Variants of a minibinder against bacterial single-stranded DNA-binding protein

The starting design was a 73-residue minibinder made of a short first helix, two strands and a long second helix. It had no reliably defined position on its target, the bacterial single-stranded DNA-binding protein. All structures and changes in binding described here were computed, not measured.

Target sequence: MANYNKVILVGNLTRDPQLSYLPSQMAVVEFGMAINRTWKGADGQKREEVCFVDVRAYGKPAETINHYMAKGQQILVEGRLSFQQWQAQDGSKRSKHIVVVENFQFMGGPAANREAEPGATARPPIRTRGPQQGPAGGQEYPADNVPAPEEDVPQIGPEDDIPF

Starting binder sequence: QEYLDLEAYSFYYERYYRDEVTPTSMYILMLVDLDGMSPELRERVRRVFERTMREAREFLEEVERERRERARQ

Folding the sequences together gives this model.
Amino acid sequence: MANYNKVILVGNLTRDPQLSYLPSQMAVVEFGMAINRTWKGADGQKREEVCFVDVRAYGKPAETINHYMAKGQQILVEGRLSFQQWQAQDGSKRSKHIVVVENFQFMGGPAANREAEPGATARPPIRTRGPQQGPAGGQEYPADNVPAPEEDVPQIGPEDDIPF
Amino acid sequence: QEYLDLEAYSFYYERYYRDEVTPTSMYILMLVDLDGMSPELRERVRRVFERTMREAREFLEEVERERRERARQ
């Protein structure tokens, strides 16, 4: 069975990353991203649209993101779309899509200095850390449930249209 | 100028329907904020986009190759 699933995001964190650990001691980080889109309307007015995306990373990438990123900072994420399902306390089935990080790169910006200022008085004891951009070997976590591909979801408008 | 050069990178979504002979699924979604993007960031995004498009084409070629091989059996 052939499957290709790729999501690329460039945008800004909507909140500080929230780090936690699974019982296996695997790190997990969750954060939101805001991806802005601007265009000029037919009346010449500048228009904006924001897409919010929930993002999750595991393992070493999770720890790295939590250490270096803060609300408002820009990040490039390469990941996969993951369909999450659970049962709410009232017994109803709930679901959402998230993006699971496979690779990422830190992007510069005015907010990138949040943690550098407090700890900059001493050089880090470890000088051999690699480049900040994520290596191709960022830890991929298999989803414990595999959602159905979007092929079951009708597109907006006529079938066969690509909505974007 | 940047919007004109990078409109193809700002948002992309592609979906393939499964057929009965060769079940296939594929989608690519790009959501990229182009505003205020430095030349260095833009080049990194461009490289990722080109790599992704190349991988997608290779995936589709492999699917087609496998579909032809199954039809011969």
């Amino acid at each position: 069975m052939a499957n290709y699933n790729k999501v690329i995001l460039v945008g800004n964190l909507t909140r500080d990353p929230q780090l936690s650990y699974l019982p296996s001691q695997m790190a997990v980080v969750e954060f939101g991203m805001a991806i802005n889109r601007t265009w000029k309307g037919a009346d010449g007015q500048k228009r904006e649209e924001v897409c919010f995306v929930d993002v999750r990373a595991y393992g070493k990438p999770a720890e790295t993101i939590n250490h270096y990123m803060a609300k408002g900072q820009q990040i490039l994420v390469e990941g996969r779309l993951s369909f999450q399902q659970w049962q709410a306390q009232d017994g109803s089935k709930r679901s959402k899509h998230i993006v699971v990080v496979e690779n990422f790169q830190f992007m510069g910006g005015p907010a990138a200095n949040r943690e550098a200022e407090p700890g900059a008085t001493a050089r880090p004891p470890i000088r051999t850390r690699g480049p900040q951009q994520g290596p191709a070997g960022g830890q991929e976590y298999p989803a414990d449930n595999v959602p159905a591909p979007e092929e079951d979801v009708p597109q907006i408008g006529p079938e066969d249209d690509i909505p974007f | 100028q940047e919007y004109l050069d990078l409109e193809a990178y700002s948002f992309y979504y592609e979906r393939y329907y499964r057929d009965e002979v060769t079940p296939t699924s594929m989608y690519i979604l790009m959501l990229v904020d182009l505003d205020g993007m430095s030349p260095e960031l833009r080049e990194r995004v461009r490289r990722v986009f080109e790599r992704t498009m190349r991988e997608a084409r290779e995936f589709l070629e492999e699917v087609e190759r496998e579909r032809r091989e199954r039809a011969r059996q």

Every mutation was made in the binder. Each design was compared with the baseline, the best design up to that point.

1. Y3S, R15P and L31F gave a design predicted to bind more weakly than the start. Neither had a dependable pose, so contacts could not explain the difference. The first helix lost an aromatic ring and the second strand gained one. Pro15, which lacks a backbone NH, may have disturbed the first strand. The baseline was unchanged.

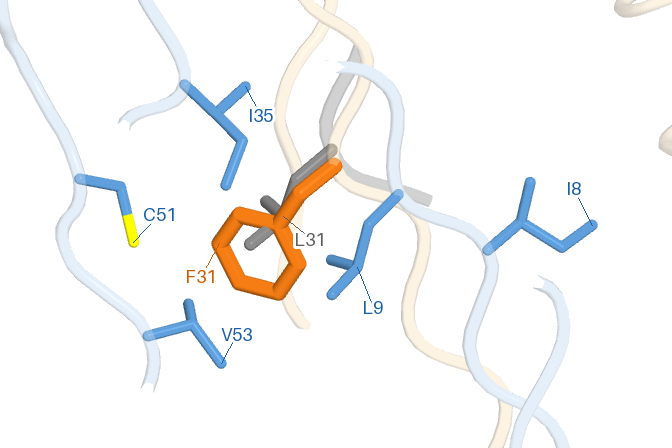
L31F is shown with target Ile8, Leu9, Ile35, Cys51 and Val53, with the old side chain gray, the new one orange and target residues blue. Here and below, any dashes link polar atoms that lie close in one sampled model; a bond that most other predictions lack is treated as absent in the text.

2. With R18Y, D33A and F59E, predicted binding was weaker, and the mutations were dropped. Each strand lost a charge, while the second helix exchanged an aromatic ring for a carboxylate. The binder's placement stayed uncertain, leaving no contacts to compare.

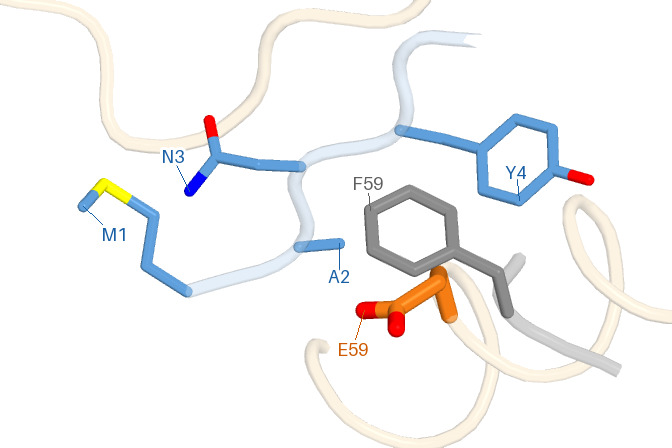
F59E is shown with target Met1, Ala2, Asn3 and Tyr4.

3. The design carrying T24V, L31Y and R51Y was predicted to bind more weakly and was set aside. It lost a hydroxyl in the loop between the strands and gained bulky tyrosines in the second strand and second helix. No clear interface emerged to account for the decline.

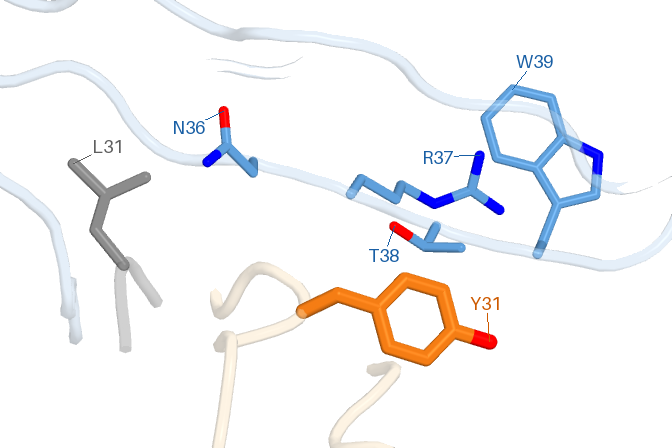
L31Y is shown with target Asn36, Arg37, Thr38 and Trp39, with the old binder laid onto the new pose.

4. L29Y, R44A and E55G together weakened predicted binding, so the start remained the baseline. Tyr29 added bulk to the second strand, and the second helix lost two charged side chains. Glycine may also have loosened that helix, although without a settled pose this was only an inference from general chemistry.

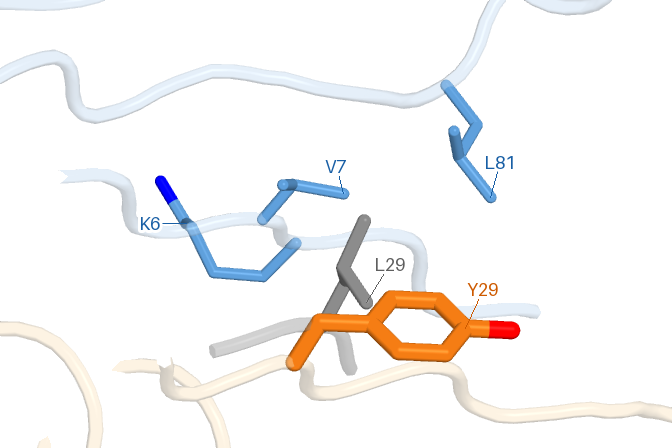
L29Y is shown with target Lys6, Val7 and Leu81.

5. Y13R, E14L and E55D left predicted binding about the same and were not kept. The first strand became more positive, and an acidic side chain in the second helix became shorter. Since the binder still had no defined seat, the tie said little about what these positions would tolerate in a formed interface.

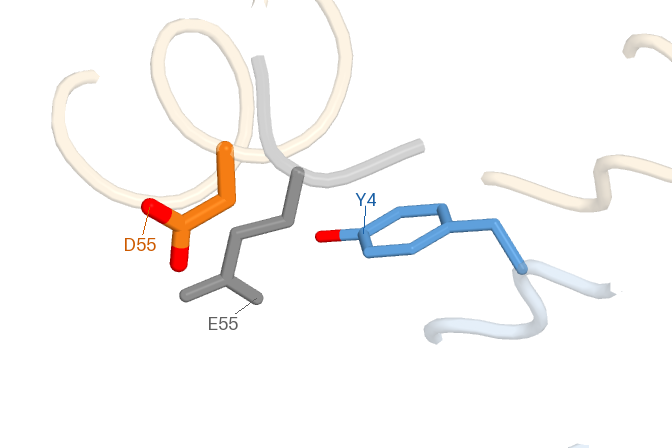
E55D is shown with target Tyr4.

6. The S25T and L31P design was predicted to bind more weakly and was discarded. Both mutations lay in the second strand. Threonine generally suits strands, whereas proline cannot donate the backbone hydrogen bond used in strand pairing. Pro31 was thus the likelier cause, though it was not tested alone and the pose was unresolved.

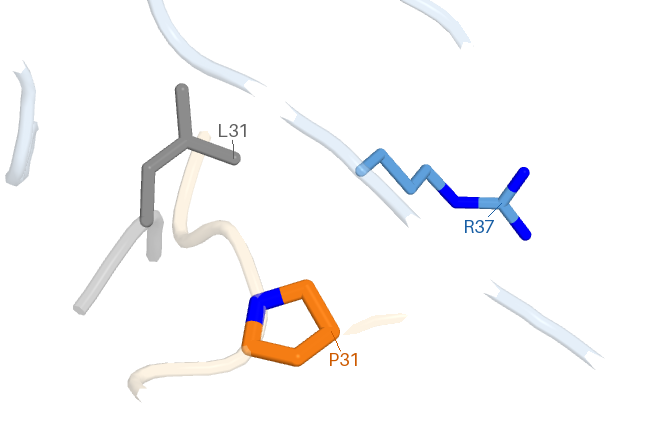
L31P is shown with target Arg37, with the old binder superimposed on the new pose.

7. After F11I, Y27T and E55A, the binder was expected to bind about as tightly as before. Each strand traded an aromatic residue for a beta-branched one, and the second helix gained an alanine. These residues suit their secondary structures, but docking remained ambiguous and the baseline stood.

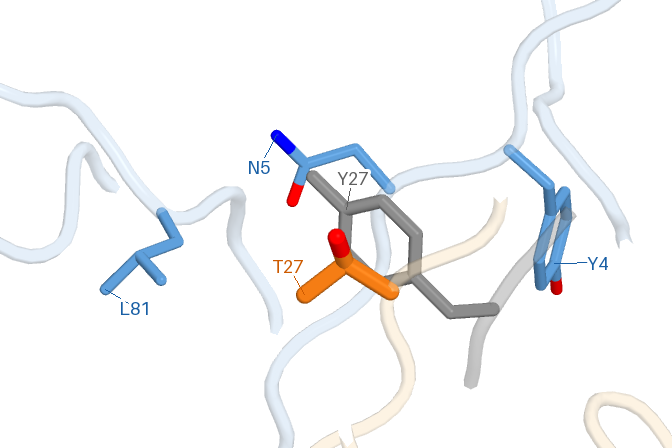
Y27T is shown with target Tyr4, Asn5 and Leu81.

8. T24R and V32L produced a design predicted to bind far more tightly. The binder now took up a well-defined position, with Arg24, in the loop before the second strand, resting against target Met1. Near the other end of that strand, binder Leu32 packed against target Val10. Leucine reaches farther than valine, and arginine has a long aliphatic stem that can lie along a methionine, so either could have helped to seat the strand. Their contributions were not separated here, and both were carried forward in the new baseline.

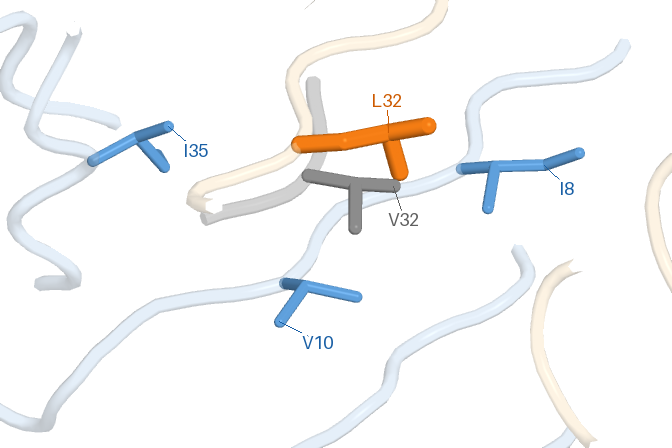
V32L is shown with target Ile8, Val10 and Ile35.

9. Adding F11Y and S25F made predicted binding far weaker, and neither was retained. In the baseline, binder Ser25 began the second strand, where its backbone hydrogen-bonded to target Asn3 and paired with the backbone of target Tyr4. Binder Phe11, in the first strand, made no lasting target contact. The defined pose disappeared with the mutations, perhaps because a large ring at position 25 crowded the start of the pairing.

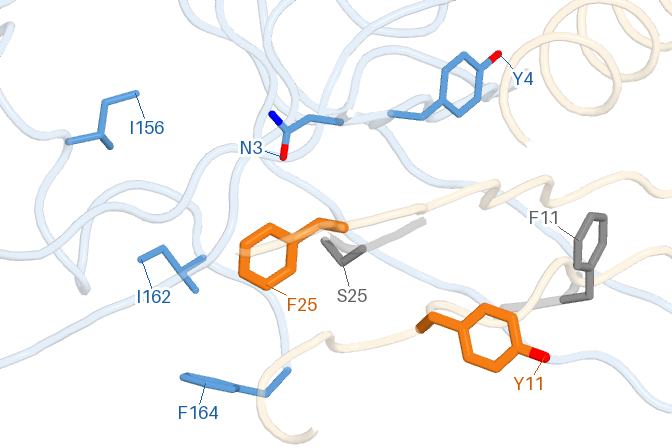
S25F and F11Y are shown with target Asn3, Tyr4, Ile156, Ile162 and Phe164.

10. The combination of F11V, M37H and T52N was predicted to bind much more weakly and was rejected. Binder Thr52, in the second helix, had lain against target Ile8, while loop residue Met37 had only grazed target Val10 and binder Phe11 had no persistent partner. The new design could not be placed reliably. Asparagine lacks threonine's methyl group and histidine is more polar than methionine, so both may have matched this nonpolar surface poorly.

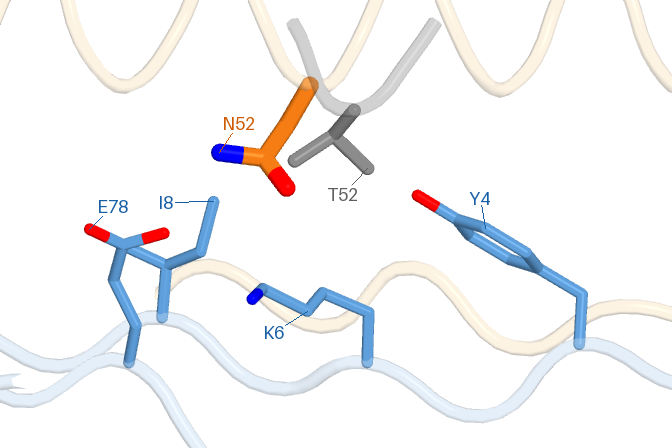
T52N is shown with target Tyr4, Lys6, Ile8 and Glu78.

11. R24M, D33K and R57K caused a large fall in predicted binding, and the baseline was kept. Binder Asp33, at the end of the second strand, had paired with the backbone of target Val10 and had both touched and hydrogen-bonded to target Asn36. A long, positive lysine might not reproduce that fit. However, the binder also lost Arg24, its contact with target Met1, so the now uncertain pose could not be traced to one mutation. Binder Arg57, in the second helix, had made no steady contact.

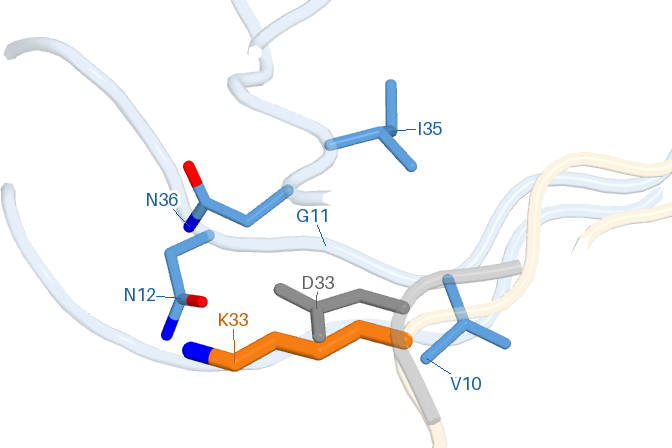
D33K is shown with target Val10, Asn12, Ile35 and Asn36, with the variant laid onto the earlier design's pose.

12. With L32F, R57D and F59S, the design was predicted to bind far more weakly and went no further. Binder Leu32 had met target Val10, and binder Phe59, in the second helix, had covered target Asn3 and Tyr4. No dependable arrangement remained afterwards. A rigid ring may have been too bulky at position 32, and serine offered little of the surface that Phe59 had supplied. The charge reversal at position 57 removed no regular target contact but could have acted indirectly.

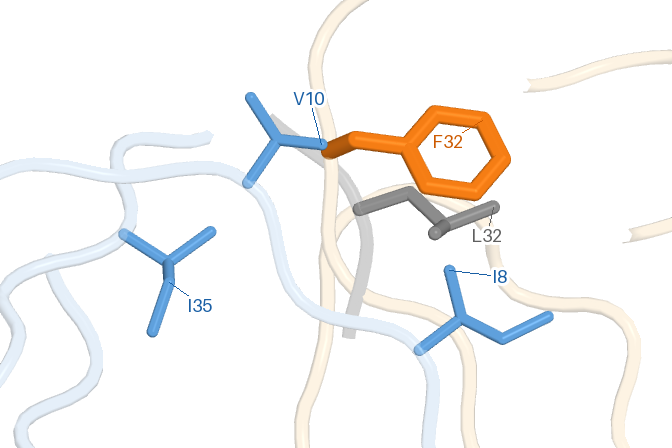
L32F is shown with target Ile8, Val10 and Ile35.

13. Y9F, R24S and M26R sharply weakened predicted binding and were dropped. In the baseline, binder Met26 in the second strand lay against target Tyr4, and binder Arg24 against target Met1, while Tyr9 in the binder's first loop had no consistent partner. The variant lacked a clear pose. Placing a charge where methionine had met an aromatic ring could have been costly, as could shortening residue 24.

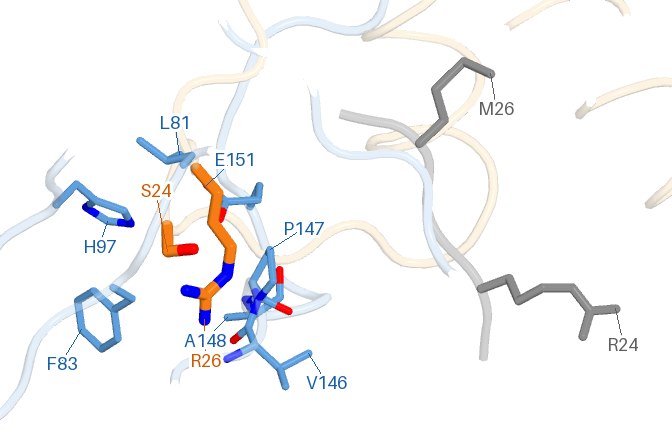
R24S and M26R are shown with target residues including Leu81, Phe83, His97 and Glu151, with the variant overlaid on the earlier design's pose.

14. The E7H and R24T design was predicted to bind more weakly. Binder residue 7, in the first helix, made no stable contact in either form. The restored Thr24 touched target Ala2, whereas Arg24 had touched Met1, and the binder shifted. Its Ser25 lost the backbone hydrogen bond to target Asn3 and gained one with the backbone of target Ala2, while its Thr52 picked up target Lys6. This suggested that arginine helped to position the loop at the target's N-terminus, but was not essential for docking in a design with Leu32. The baseline kept Glu7 and Arg24.

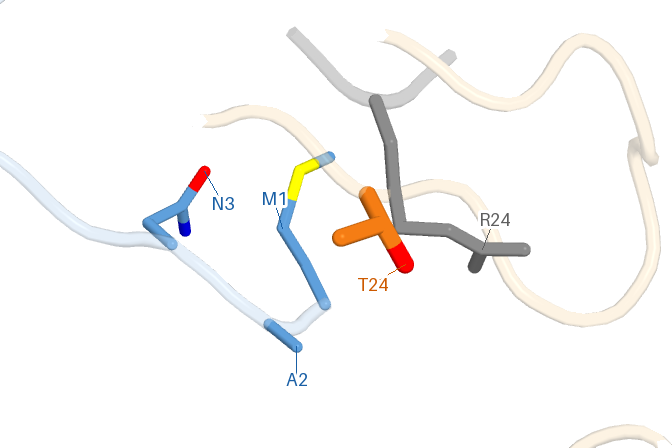
R24T is shown with target Met1, Ala2 and Asn3.

15. L4Q, Y9D and R44M yielded a design predicted to bind much more tightly. In the binder's second helix, Arg44 had hydrogen-bonded to target Gln105 and packed against both it and target Met107. Met44 kept only the packing with Gln105. Binder Asp9 brushed target Thr38, where Tyr9 had made no steady contact, and residue 4 in the first helix remained without a partner. The pose also shifted, so that binder Ser10 lay against target Arg37 and hydrogen-bonded to the backbone of target Thr38, and binder Leu32 reached target Leu9. The gain may have come from this broader fit, possibly helped by a smaller, acidic residue near target Arg37, but no mutation was isolated. All three entered the baseline.

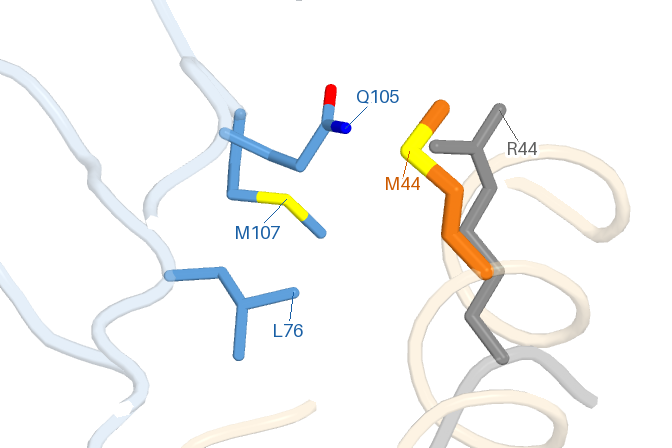
R44M is shown with target Leu76, Gln105 and Met107.

16. Predicted binding became far weaker with D9N, Y27K and F59I, and none was adopted. Binder Tyr27, in the second strand, had paired with the backbone of target Tyr4 and Lys6 and leaned on target Leu81. Binder Phe59 had contacted target Met1, Asn3 and Tyr4, whereas binder Asp9 had only skimmed target Thr38. The variant's position was no longer well defined. Losing the aromatic surfaces was a plausible reason, though the lost charge at position 9 could also have mattered.

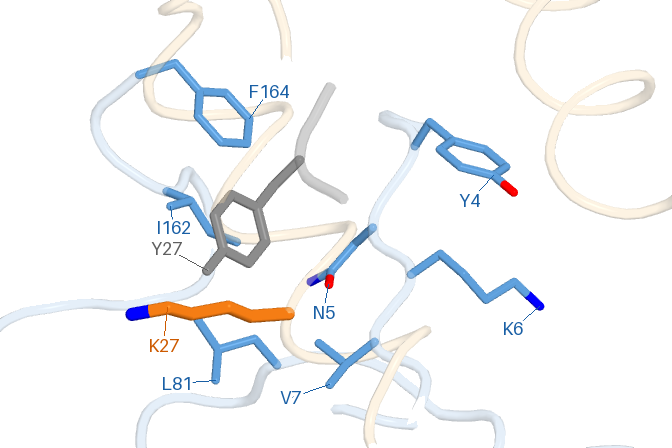
Y27K is shown with target residues including Tyr4, Asn5, Lys6, Val7 and Leu81, with the variant laid onto the earlier design's pose.

17. Q4L and D35K made essentially no difference to predicted binding, and the baseline stayed in place. Neither binder residue 4 in the first helix nor residue 35 in the loop after the second strand engaged the target steadily, before or after. Because Leu4 returned without evident cost, the gain in design 15 more likely came from Y9D, R44M or both.

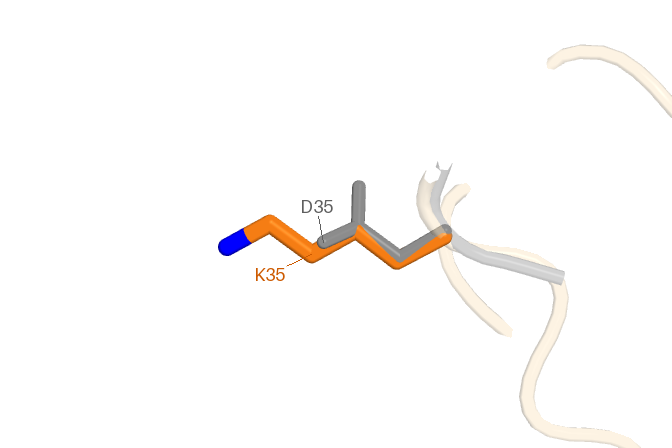
D35K is shown with no target residue close enough to be drawn.

18. The design with L29E, R51K and T52S was predicted to bind far more weakly and was not kept. Binder Leu29, in the middle of the second strand, had paired with the backbone of target Lys6 and Ile8 and packed against target Val7. From the binder's second helix, Arg51 had formed a salt bridge with target Glu78 and Thr52 had touched target Ile8. No trustworthy pose survived. Glutamate may have brought a charge into a nonpolar site, while serine lacked threonine's methyl group and lysine kept arginine's charge with different geometry. Any of these could have contributed.

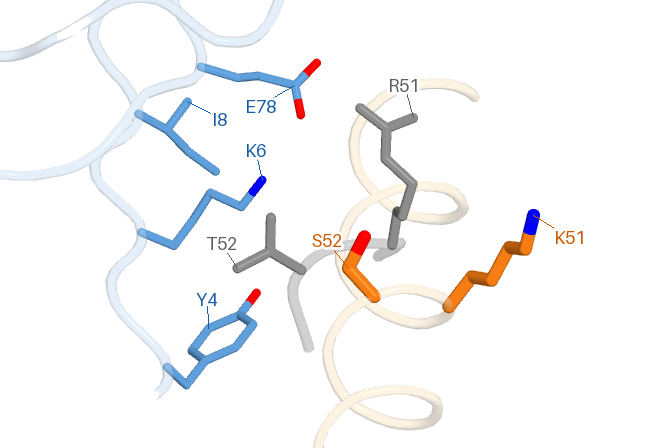
T52S and R51K are shown with target Tyr4, Lys6, Ile8 and Glu78, with the variant superimposed on the earlier design's pose.

Design 15 was the best overall. It carried L4Q, Y9D, T24R, V32L and R44M, had a confidently modelled interface, and was predicted to bind far more tightly than the start.

Final binder sequence: QEYQDLEADSFYYERYYRDEVTPRSMYILMLLDLDGMSPELREMVRRVFERTMREAREFLEEVERERRERARQ

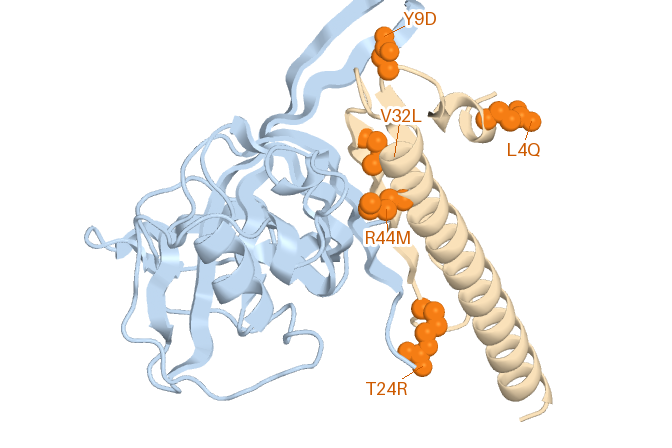
The whole final complex is shown with the target pale blue, the binder pale orange and the side chains that differ from the start as orange spheres.

The predictions favored a binder that paired a strand with the target's backbone from Tyr4 to Val10, using binder Ser25, Tyr27, Leu29, Leu31 and Asp33. The preferred strand had small polar ends, with Ser25 at target Asn3 and Asp33 at target Asn36. Between them it was nonpolar or aromatic: binder Met26 and Ile28 met target Tyr4, binder Tyr27 met target Leu81, and binder Leu29, Met30, Leu31 and Leu32 covered target Val7 to Val10.

The binder's second helix added Val48 and Thr52 against target Ile8, Met44 against target Gln105, and an aromatic Phe59 over the target's N-terminal residues. It also matched charges, with binder Arg51 opposite target Glu78 and binder Glu55 opposite target Lys6. At the edges, the models favored a long Arg24 beside target Met1, and binder Asp9, Ser10 and Tyr12 along target Arg37 and Thr38.

Because the mutations came in groups, the preferences at single positions remain inferences. On that basis, the predictions favored keeping proline out of the strands, charge away from binder positions 26, 27 and 29, and large rings away from 25 and 32. They also argued against reversing the charge of Asp33 or giving up the packing surfaces of Arg24, Thr52 and Phe59.